Substitutions in an antibody Fv directed at a bacterial VRR-NUC domain protein

The Fv covers a mixed surface of its target, a bacterial VRR-NUC domain protein: a proline-rich loop bearing a glutamate, a short strand with an arginine just beyond it, neighbouring helices and part of the N-terminal tail. All structures and outcomes here are computed from models of the interface, not measured.

Target: MITKPAPLESSIVKAILKYLNSLPECYAVKTYGDAKRAGTPDIDGCLKGRSLKLEVKRPEPYGTPLTKLQAETLERWRKAGAITGVVRSVQDVKELLQKEGVIEK

Starting design: VH: EVQLVESGGSVVQPGRALRLSCAASGITLSSRYSYWVRQAPGKGLEWLGYIYGEGGYTYYADSVKGRFTISRDNSKNTLYLQMNSLRIEDTAVYYCAKDNPYSFLSGYNMDVWGQGTTVTVSS VL: QSVLTQPRSVSGSPGQSVTISCTGTSSDDDYYFAVSWYQQHPGKAPKFMIYDDSNRASGVPDRFSGSKSGNTASLIISGLQAEDEADYYCSSADEDNRVVFGGGTQLTVL

Modelled complex:
């Protein structure tokens, strides 16, 4: 049985940035994935005054597991008040923002 | 209120096929992870696989890969499990479940479960 | 984490605390695998209790708590009550991104 192929991570990041930057009061960029800053989330932004930190993964089975450093980094940002999440699509981002109350359903 | 209702469980002979359904209400399945999990009599829980998102990406446990297919009809908001080449060891209660939207790591936990539908494979 | 090991059974008296452990075997210590916990009474569907190691699901009493240290997760039930008698399953993902359940722990309240 053939598993449906998923888009590349870079394609997912581009789609998410296009969506985020289309929103009022939102600015988001791709972060640099330097090994010296391992754990840095893939997307950094601000939406209605709140920091936005997103890790992007391909849908399973194509996505790699989250590293401990990525998880710790996102948790530190979440505790500081940022909107954080691990997302695999624009729809995941929409669901996250709806959950946070910063966009309507 | 989110509700999941499984149906289609029956008694079948080995080698036969069976399709289970899971009707959802209070949630749109295409935006989330949806799962099948089974439990053989007197045994623990066994994850079978999931379907994710509008793209319908599926992933399966090794025990059922190639024999079971997970699909979804978005117009009916219904999840399916097609089970082919059934074996006696597939005898179980089959549950559908959905992901927890509040989880940091979606795709790995199941916050709402149906009540289950029973499949018995015997000769 | 291809295997999650739970004790087969635990017991406790009303009002006491019990701990149910869940230990994963991992060939790679670099990855984070969140643990969730489910309660199952006989003849019923599993009930979602704990997610992301320590977060209580909606409607779960605060006498249920979760923690994780190294490769061992713990479900802690304080103020034990008769209705807590049930089977408890931990769950996580493996290195191939498949969901894995522990074998289950039967809690008896004496």
């Amino acid at each position: 049985m053939i598993t449906k192929p998923a888009p590349l991570e870079s394609s997912i990041v581009k789609a998410i940035l296009k969506y985020l930057n289309s929103l009022p009061e939102c600015y988001a960029v791709k972060t640099y994935g330097d090994a010296k800053r391992a754990g840095t989330p893939d997307i950094d932004g601000c939406l209605k005054g709140r920091s936005l930190k997103l890790e992007v993964k391909r849908p399973e089975p194509y996505g790699t597991p989250l590293t401990k450093l990525q998880a710790e980094t996102l948790e530190r940002w979440r505790k500081a008040g940022a909107i954080t999440g691990v997302v695999r699509s624009v729809q995941d981002v929409k669901e996250l923002l709806q959950k946070e109350g910063v966009i309507e359903k | 209120e989110v509700q999941l209702v499984e149906s289609g469980g029956s008694v079948v002979q080995p080698g036969r096929a069976l399709r289970l359904s899971c009707a959802a209400s209070g949630i749109t399945l295409s935006s989330r992870y949806s799962y099948w999990v089974r439990q053989a009599p007197g045994k623990g829980l066994e994850w079978l696989g999931y379907i994710y998102g509008e793209g319908g990406y599926t992933y399966y446990a090794d025990s059922v890969k190639g024999r079971f297919t997970i699909s979804r009809d978005n117009s009916k908001n219904t999840l399916y499990l097609q089970m082919n080449s059934l074996r006696i060891e597939d005898t179980a209660v089959y549950y559908c479940a959905k992901d927890n939207p509040y989880s940091f790591l979606s795709g790995y936990n199941m916050d709402v479960w149906g009540q289950g539908t029973t499949v018995t494979v015997s000769s | 984490q291809s295997v999650l090991t739970q004790p087969r059974s635990v017991s406790g008296s009303p009002g006491q605390s019990v701990t149910i452990s869940c230990t994963g075997t991992s060939s790679d210590d670099d990855y984070y695998f969140a643990v969730s916990w489910y309660q199952q009474h006989p003849g019923k569907a599993p009930k979602f209790m704990i997610y992301d190691d320590s977060n209580r699901a909606s409607g779960v009493p605060d006498r249920f708590s979760g923690s994780k240290s190294g490769n061992t997760a713990s479900l802690i039930i304080s103020g034990l009550q008769a209705e807590d008698e049930a089977d408890y399953y931990c769950s996580s993902a493996d290195e191939d991104n498949r969901v894995v359940f522990g074998g289950g722990t039967q809690l008896t309240v004496l």

Binder residues carry the prefix VH or VL, and unprefixed residues belong to the target. Numbering is sequential along each chain. Each variant is built on and compared with the incumbent, the best design so far, and its substitutions carry forward only where stated.

1. VH G55E replaces a glycine whose backbone hydrogen-bonds to K4, and VL E95R a glutamate that grazes P65. The variant is predicted to bind more avidly than the starting design and becomes the incumbent. VH E55 rests against K4, while VL R95 still only brushes P65. An acid may suit the lysine, though neither substitution is tested alone.

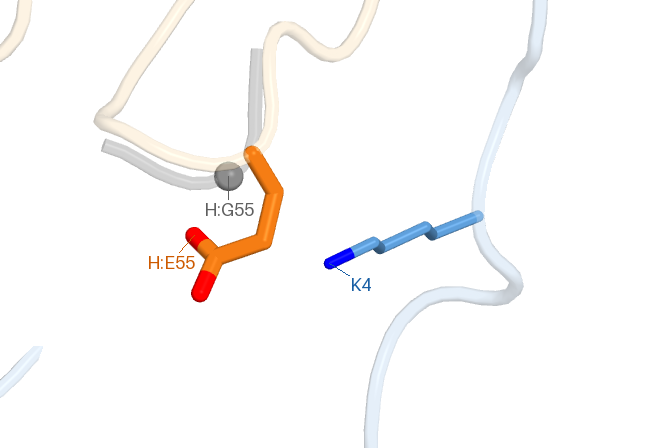
VH G55E beside K4, with the old side chain gray, the new one orange and target residues blue. Throughout, dashed lines are the polar contacts of just the one model drawn; the text goes by what most predictions agree on, which may be fewer bonds.

2. VH S106D changes a serine that contacts L66 and V86 and hydrogen-bonds to R88; VL A93R changes an alanine without lasting contact. With both introduced, predicted affinity rises sharply, and both carry forward. VH D106 forms a salt bridge with R88, and VL R93 forms one with E60 while touching P65. Pairing both target charges probably outweighs placing VL R93 near the like-charged R88.

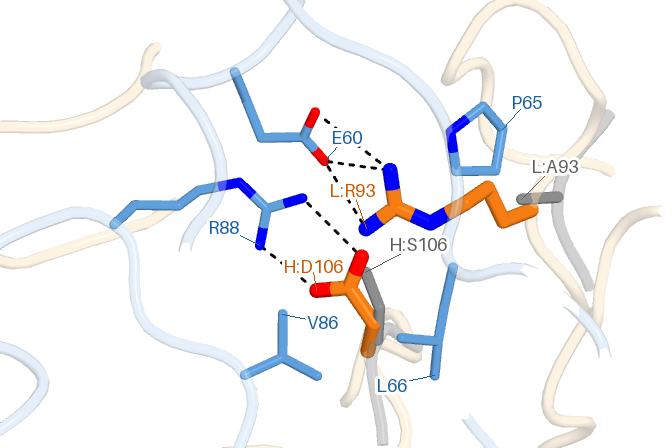
VH S106D and VL A93R with E60, P65, L66, V86 and R88.

3. VH Y33P removes a tyrosine that lies against E60 and hydrogen-bonds to it; VH E55T replaces a glutamate now only skimming K4. The change badly hurts predicted binding. The proline makes no stable contact, and the threonine stays marginal. Proline may distort CDR-H1, beyond simply giving up the bond to E60.

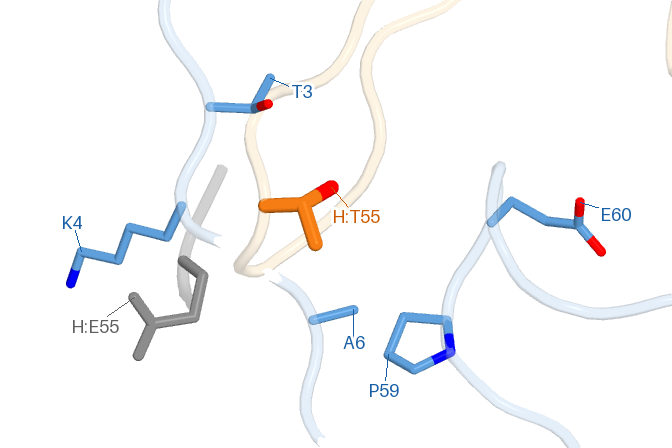
VH E55T with T3, K4, A6, P59 and E60.

4. VH Y102R replaces a ring resting on L96 and K99, and VL R93A removes the arginine bridging to E60. For this variant, predicted binding persists about unchanged, and the incumbent stays. VH R102 merely grazes K99, and VL A93 loses contact. VH Y33 gains a hydrogen bond to R88, which, with relief of repulsion near R88, may offset the losses.

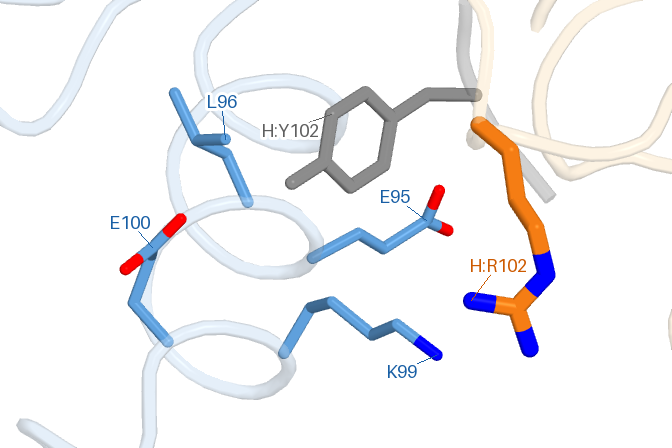
VH Y102R with E95, L96, K99 and E100.

5. VH Y33G removes the tyrosine bonded to E60, VH P101G a proline without steady contact, and VL R95K an arginine brushing P65. With these in place, the target is expected to be engaged better, and all three carry forward. The new residues touch little, but VH S103 gains a backbone-to-backbone hydrogen bond with V86, VH L105 reaches L66, and VL N55 bonds to R78. The glycines may give CDR-H3 room and flexibility to settle against the strand.

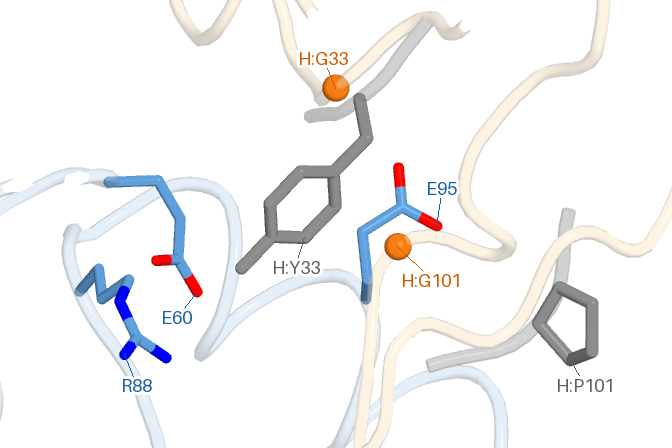
VH Y33G and VH P101G with E60, R88 and E95.

6. VH S31T alters a serine grazing Q91, VH G101P a glycine grazing D92 and E95, and VL R93A the salt-bridge partner of E60. The variant is predicted to bind far less avidly than the incumbent. The bridge disappears, and both new VH residues only brush E95. The proline may stiffen CDR-H3, or the bridge may matter more now that VH Y33 is gone.

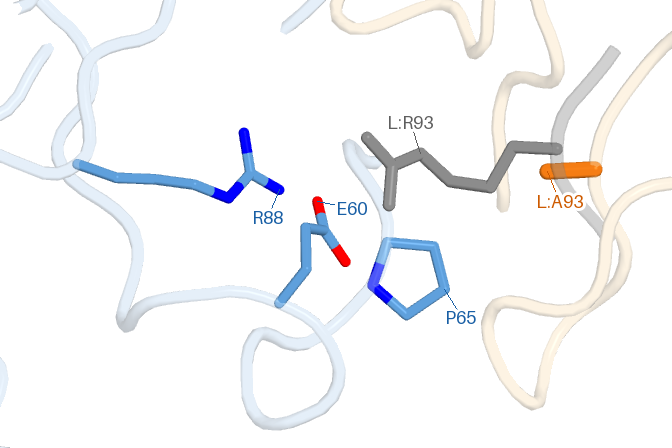
VL R93A with E60, P65 and R88.

7. VH Y52D replaces a ring lying across P59, E60 and R88; VH S103D changes the serine whose backbone pairs with V86. With both introduced, computed affinity falls steeply. The complex cannot be modelled reliably, so the new contacts are unknown. Trading an aromatic ring for an acid beside E60 is a plausible cause.

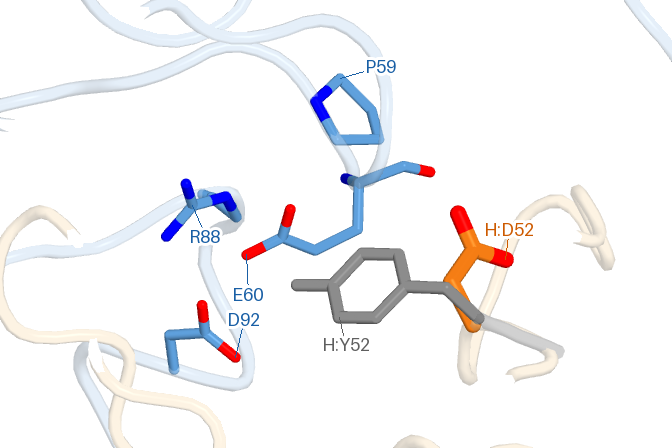
VH Y52D, laid onto the incumbent's pose, with P59, E60, R88 and D92.

8. VL D30N changes a residue whose backbone pairs with that of K68, and VL Y31Q a ring resting on P65. The change is about neutral for predicted binding and is not kept. Both contacts survive, suggesting that neither needs the original side chain.

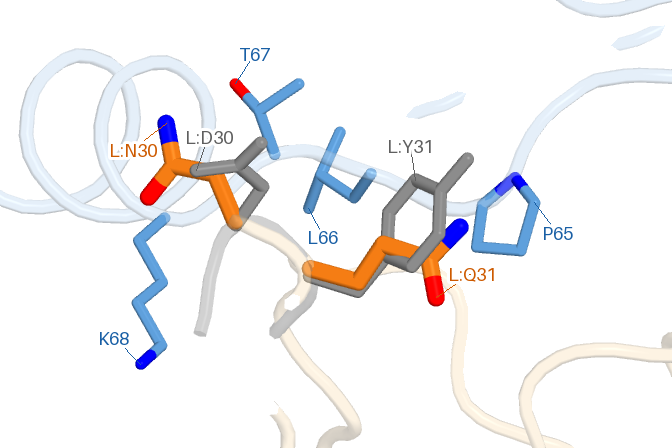
VL D30N and VL Y31Q with P65, L66, T67 and K68.

9. VH F104W enlarges a ring touching R78 and L96, and VH D106A removes the acid paired with R88. For this variant, modelled binding deteriorates. The tryptophan exchanges that packing for a hydrogen bond to the T84 backbone, while the alanine keeps L66 and V86 but loses the salt bridge. Either loss could be responsible.

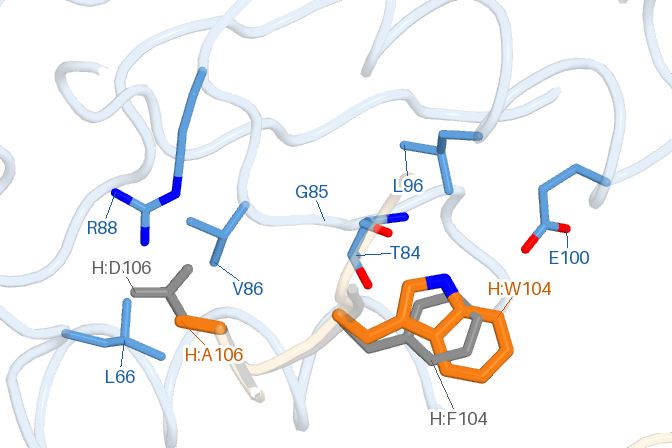
VH F104W and VH D106A with L66, T84, V86, R88 and L96.

10. VH F104Q replaces the ring against R78 and L96, and VL D29W a residue whose backbone bonds to K68. With both in place, the target is expected to be engaged worse than by the incumbent. The backbone bond survives, but the glutamine only skims its surroundings, so lost aromatic packing is the likelier cause.

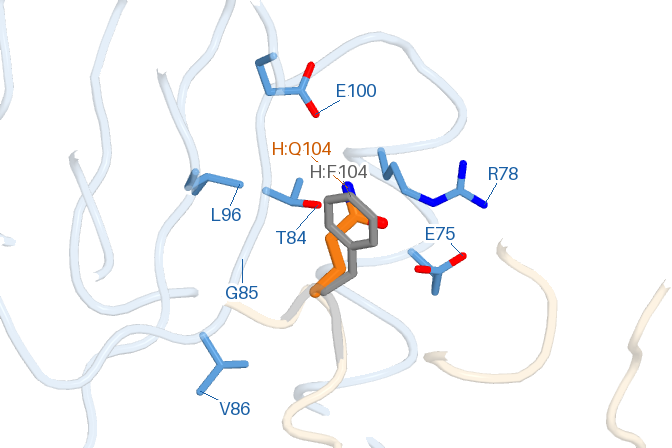
VH F104Q with R78, T84, G85, V86, L96 and E100.

11. VH G56E adds an acid at a position without steady contact, and VL R93D reverses the charge facing E60. The variant is predicted to bind far less avidly than the incumbent. No dependable binding geometry emerges, so repulsion between VL D93 and E60 remains an inference.

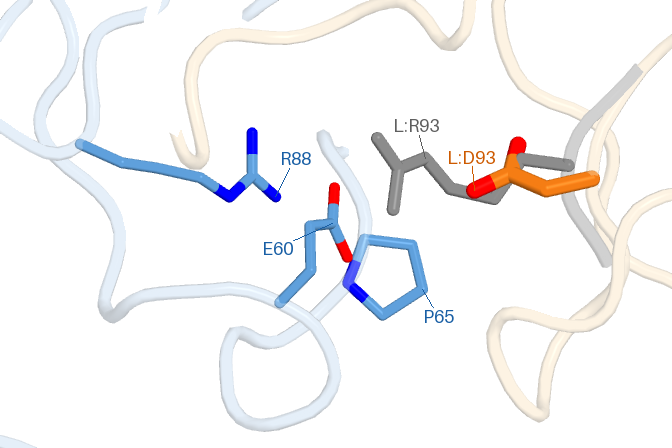
VL R93D, laid onto the incumbent's pose, with E60, P65 and R88.

12. VH Y102R replaces a ring contacting E95, L96 and K99, and VH D106S the acid bridging to R88. With both introduced, predicted affinity falls. The arginine barely reaches K99, the serine holds R88 by a hydrogen bond only, and VH S103 loses its bond to V86. CDR-H3 appears to loosen at several points.

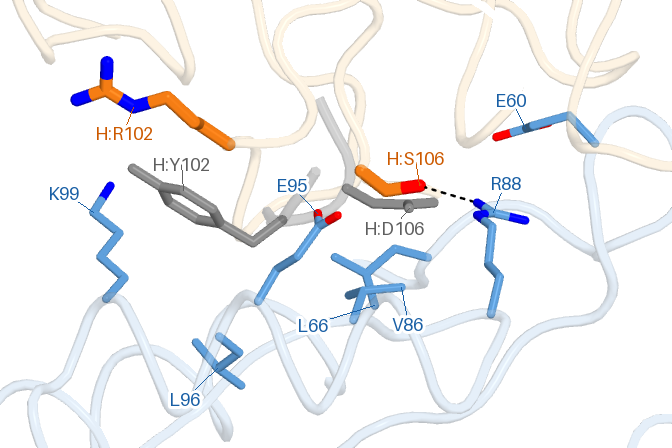
VH Y102R and VH D106S with V86, R88, E95, L96 and K99.

13. VH Y108N shortens a tyrosine that touches and hydrogen-bonds to E60; VL Y31L replaces the ring on P65. The change greatly hurts computed binding. The leucine keeps P65, whereas the asparagine makes no lasting contact, so the lost hold on E60 is the probable cause.

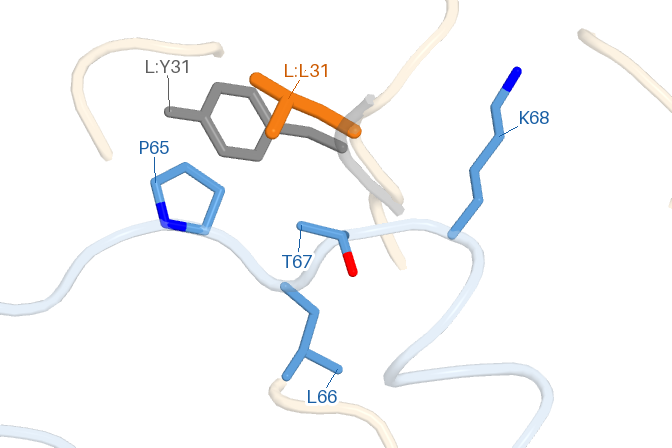
VL Y31L with P65, L66, T67 and K68.

14. VH S31W replaces a serine grazing Q91, VH L105I a leucine against L66, A71 and E75, and VL D94G an aspartate brushing P65. For this variant, predicted binding deteriorates. The tryptophan gains contacts with Q91, D92 and E95, the isoleucine keeps the leucine's partners, and the glycine loses touch. VH F104 leaves L96, but the contacts do not clearly explain the result.

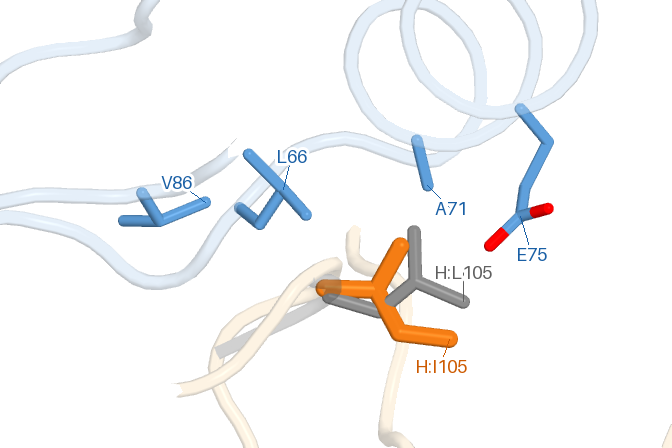
VH L105I with L66, A71, E75 and V86.

15. VH E55G removes the side chain resting on K4, and VH D106S the charge paired with R88. With both starting residues restored, the target is expected to be engaged worse than by the incumbent. The glycine loses K4, VH Y57 loses T3 and K4, and the salt bridge becomes a hydrogen bond. Both acids may contribute.

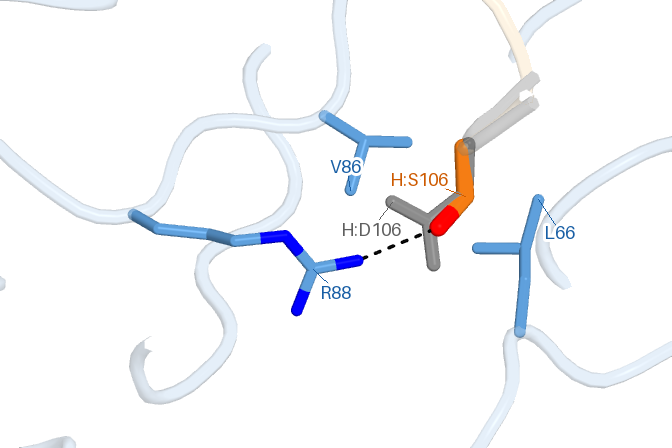
VH D106S with L66, V86 and R88.

16. VH F104V shrinks the residue against R78 and L96; VL N97F replaces an asparagine that hydrogen-bonds to the P61 and G63 backbone. The variant is predicted to bind less avidly than the incumbent. The valine makes only glancing contacts, while VL F97 spreads along E60 to P65 without those bonds. The broader contact apparently cannot repay what is lost.

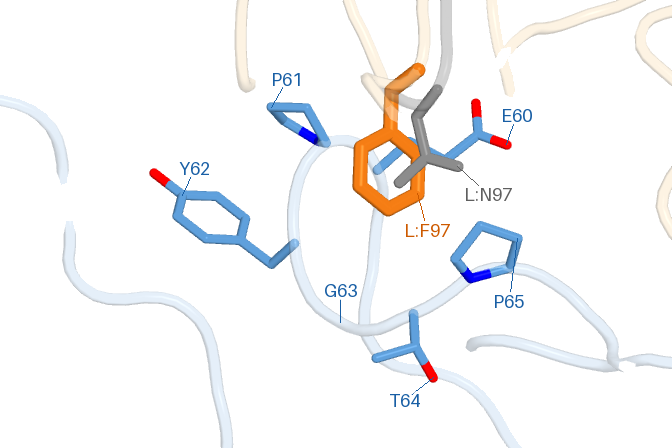
VL N97F with the target loop from E60 to P65.

17. VH E55L replaces the acid on K4, and VL R93N the arginine paired with E60. With both introduced, modelled affinity falls sharply. The predicted complex is too uncertain to yield contacts, though losing both complementary charges could account for the drop.

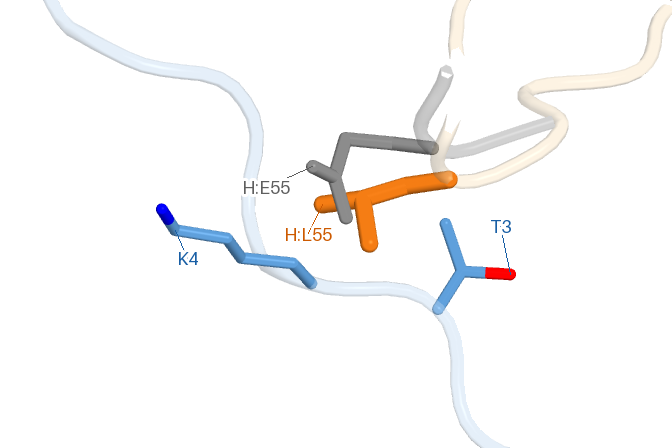
VH E55L, laid onto the incumbent's pose, with T3 and K4.

18. VH Y52H changes the ring across P59, E60 and R88, VH E55T the acid on K4, and VH L105Y the leucine against L66, A71 and E75. The change severely hurts predicted binding. The histidine retains only P59, and the threonine scarcely reaches K4. The tyrosine hydrogen-bonds to E75 and R78 but leaves A71. Lost packing probably outweighs the new bonds.

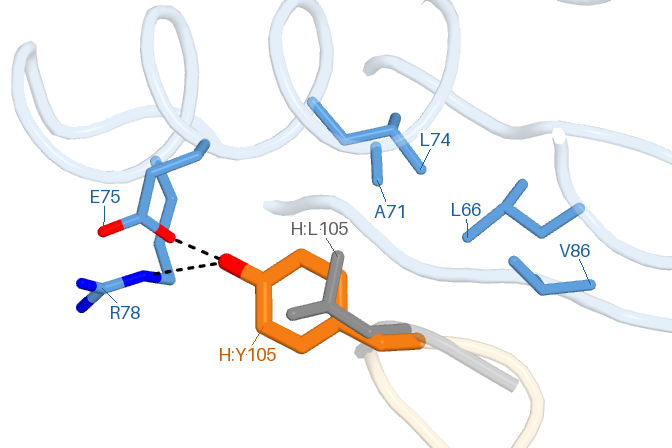
VH L105Y with L66, A71, L74, E75, R78 and V86.

The best design is variant 5, predicted to bind far better than the start and modelled with a confident interface. Relative to the start, it carries VH Y33G, VH G55E, VH P101G, VH S106D, VL A93R and VL E95K.

Final design: VH: EVQLVESGGSVVQPGRALRLSCAASGITLSSRGSYWVRQAPGKGLEWLGYIYGEEGYTYYADSVKGRFTISRDNSKNTLYLQMNSLRIEDTAVYYCAKDNGYSFLDGYNMDVWGQGTTVTVSS VL: QSVLTQPRSVSGSPGQSVTISCTGTSSDDDYYFAVSWYQQHPGKAPKFMIYDDSNRASGVPDRFSGSKSGNTASLIISGLQAEDEADYYCSSRDKDNRVVFGGGTQLTVL

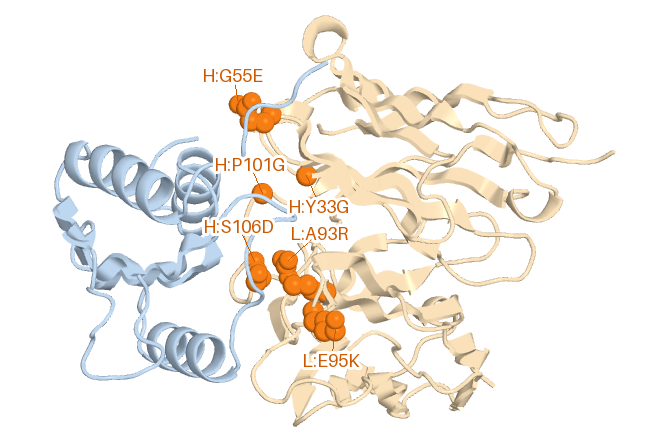
The final complex, with the target pale blue, the binder pale orange and side chains that differ from the start as orange spheres.

No substitution is tested alone, so the preferences at each position are inferred. The predictions favor matching the target's charges, with arginine at VL 93 for E60, aspartate at VH 106 for R88 and, less certainly, glutamate at VH 55 beside K4. Around these, they favor tyrosines at VH 52 and VH 108 against E60, phenylalanine at VH 104 and leucine at VH 105 against the helices, and asparagine at VL 97 along the loop backbone. Glycines at VH 33 and VH 101 accompany backbone pairing between CDR-H3 and V86, while VL 30 and VL 31 tolerate amide side chains.

The predictions disfavor proline at VH 33, acids at VL 93 or VH 52 facing E60, smaller replacements for the rings at VH 52, VH 104 and VH 108, and added bulk that costs existing packing or hydrogen bonds.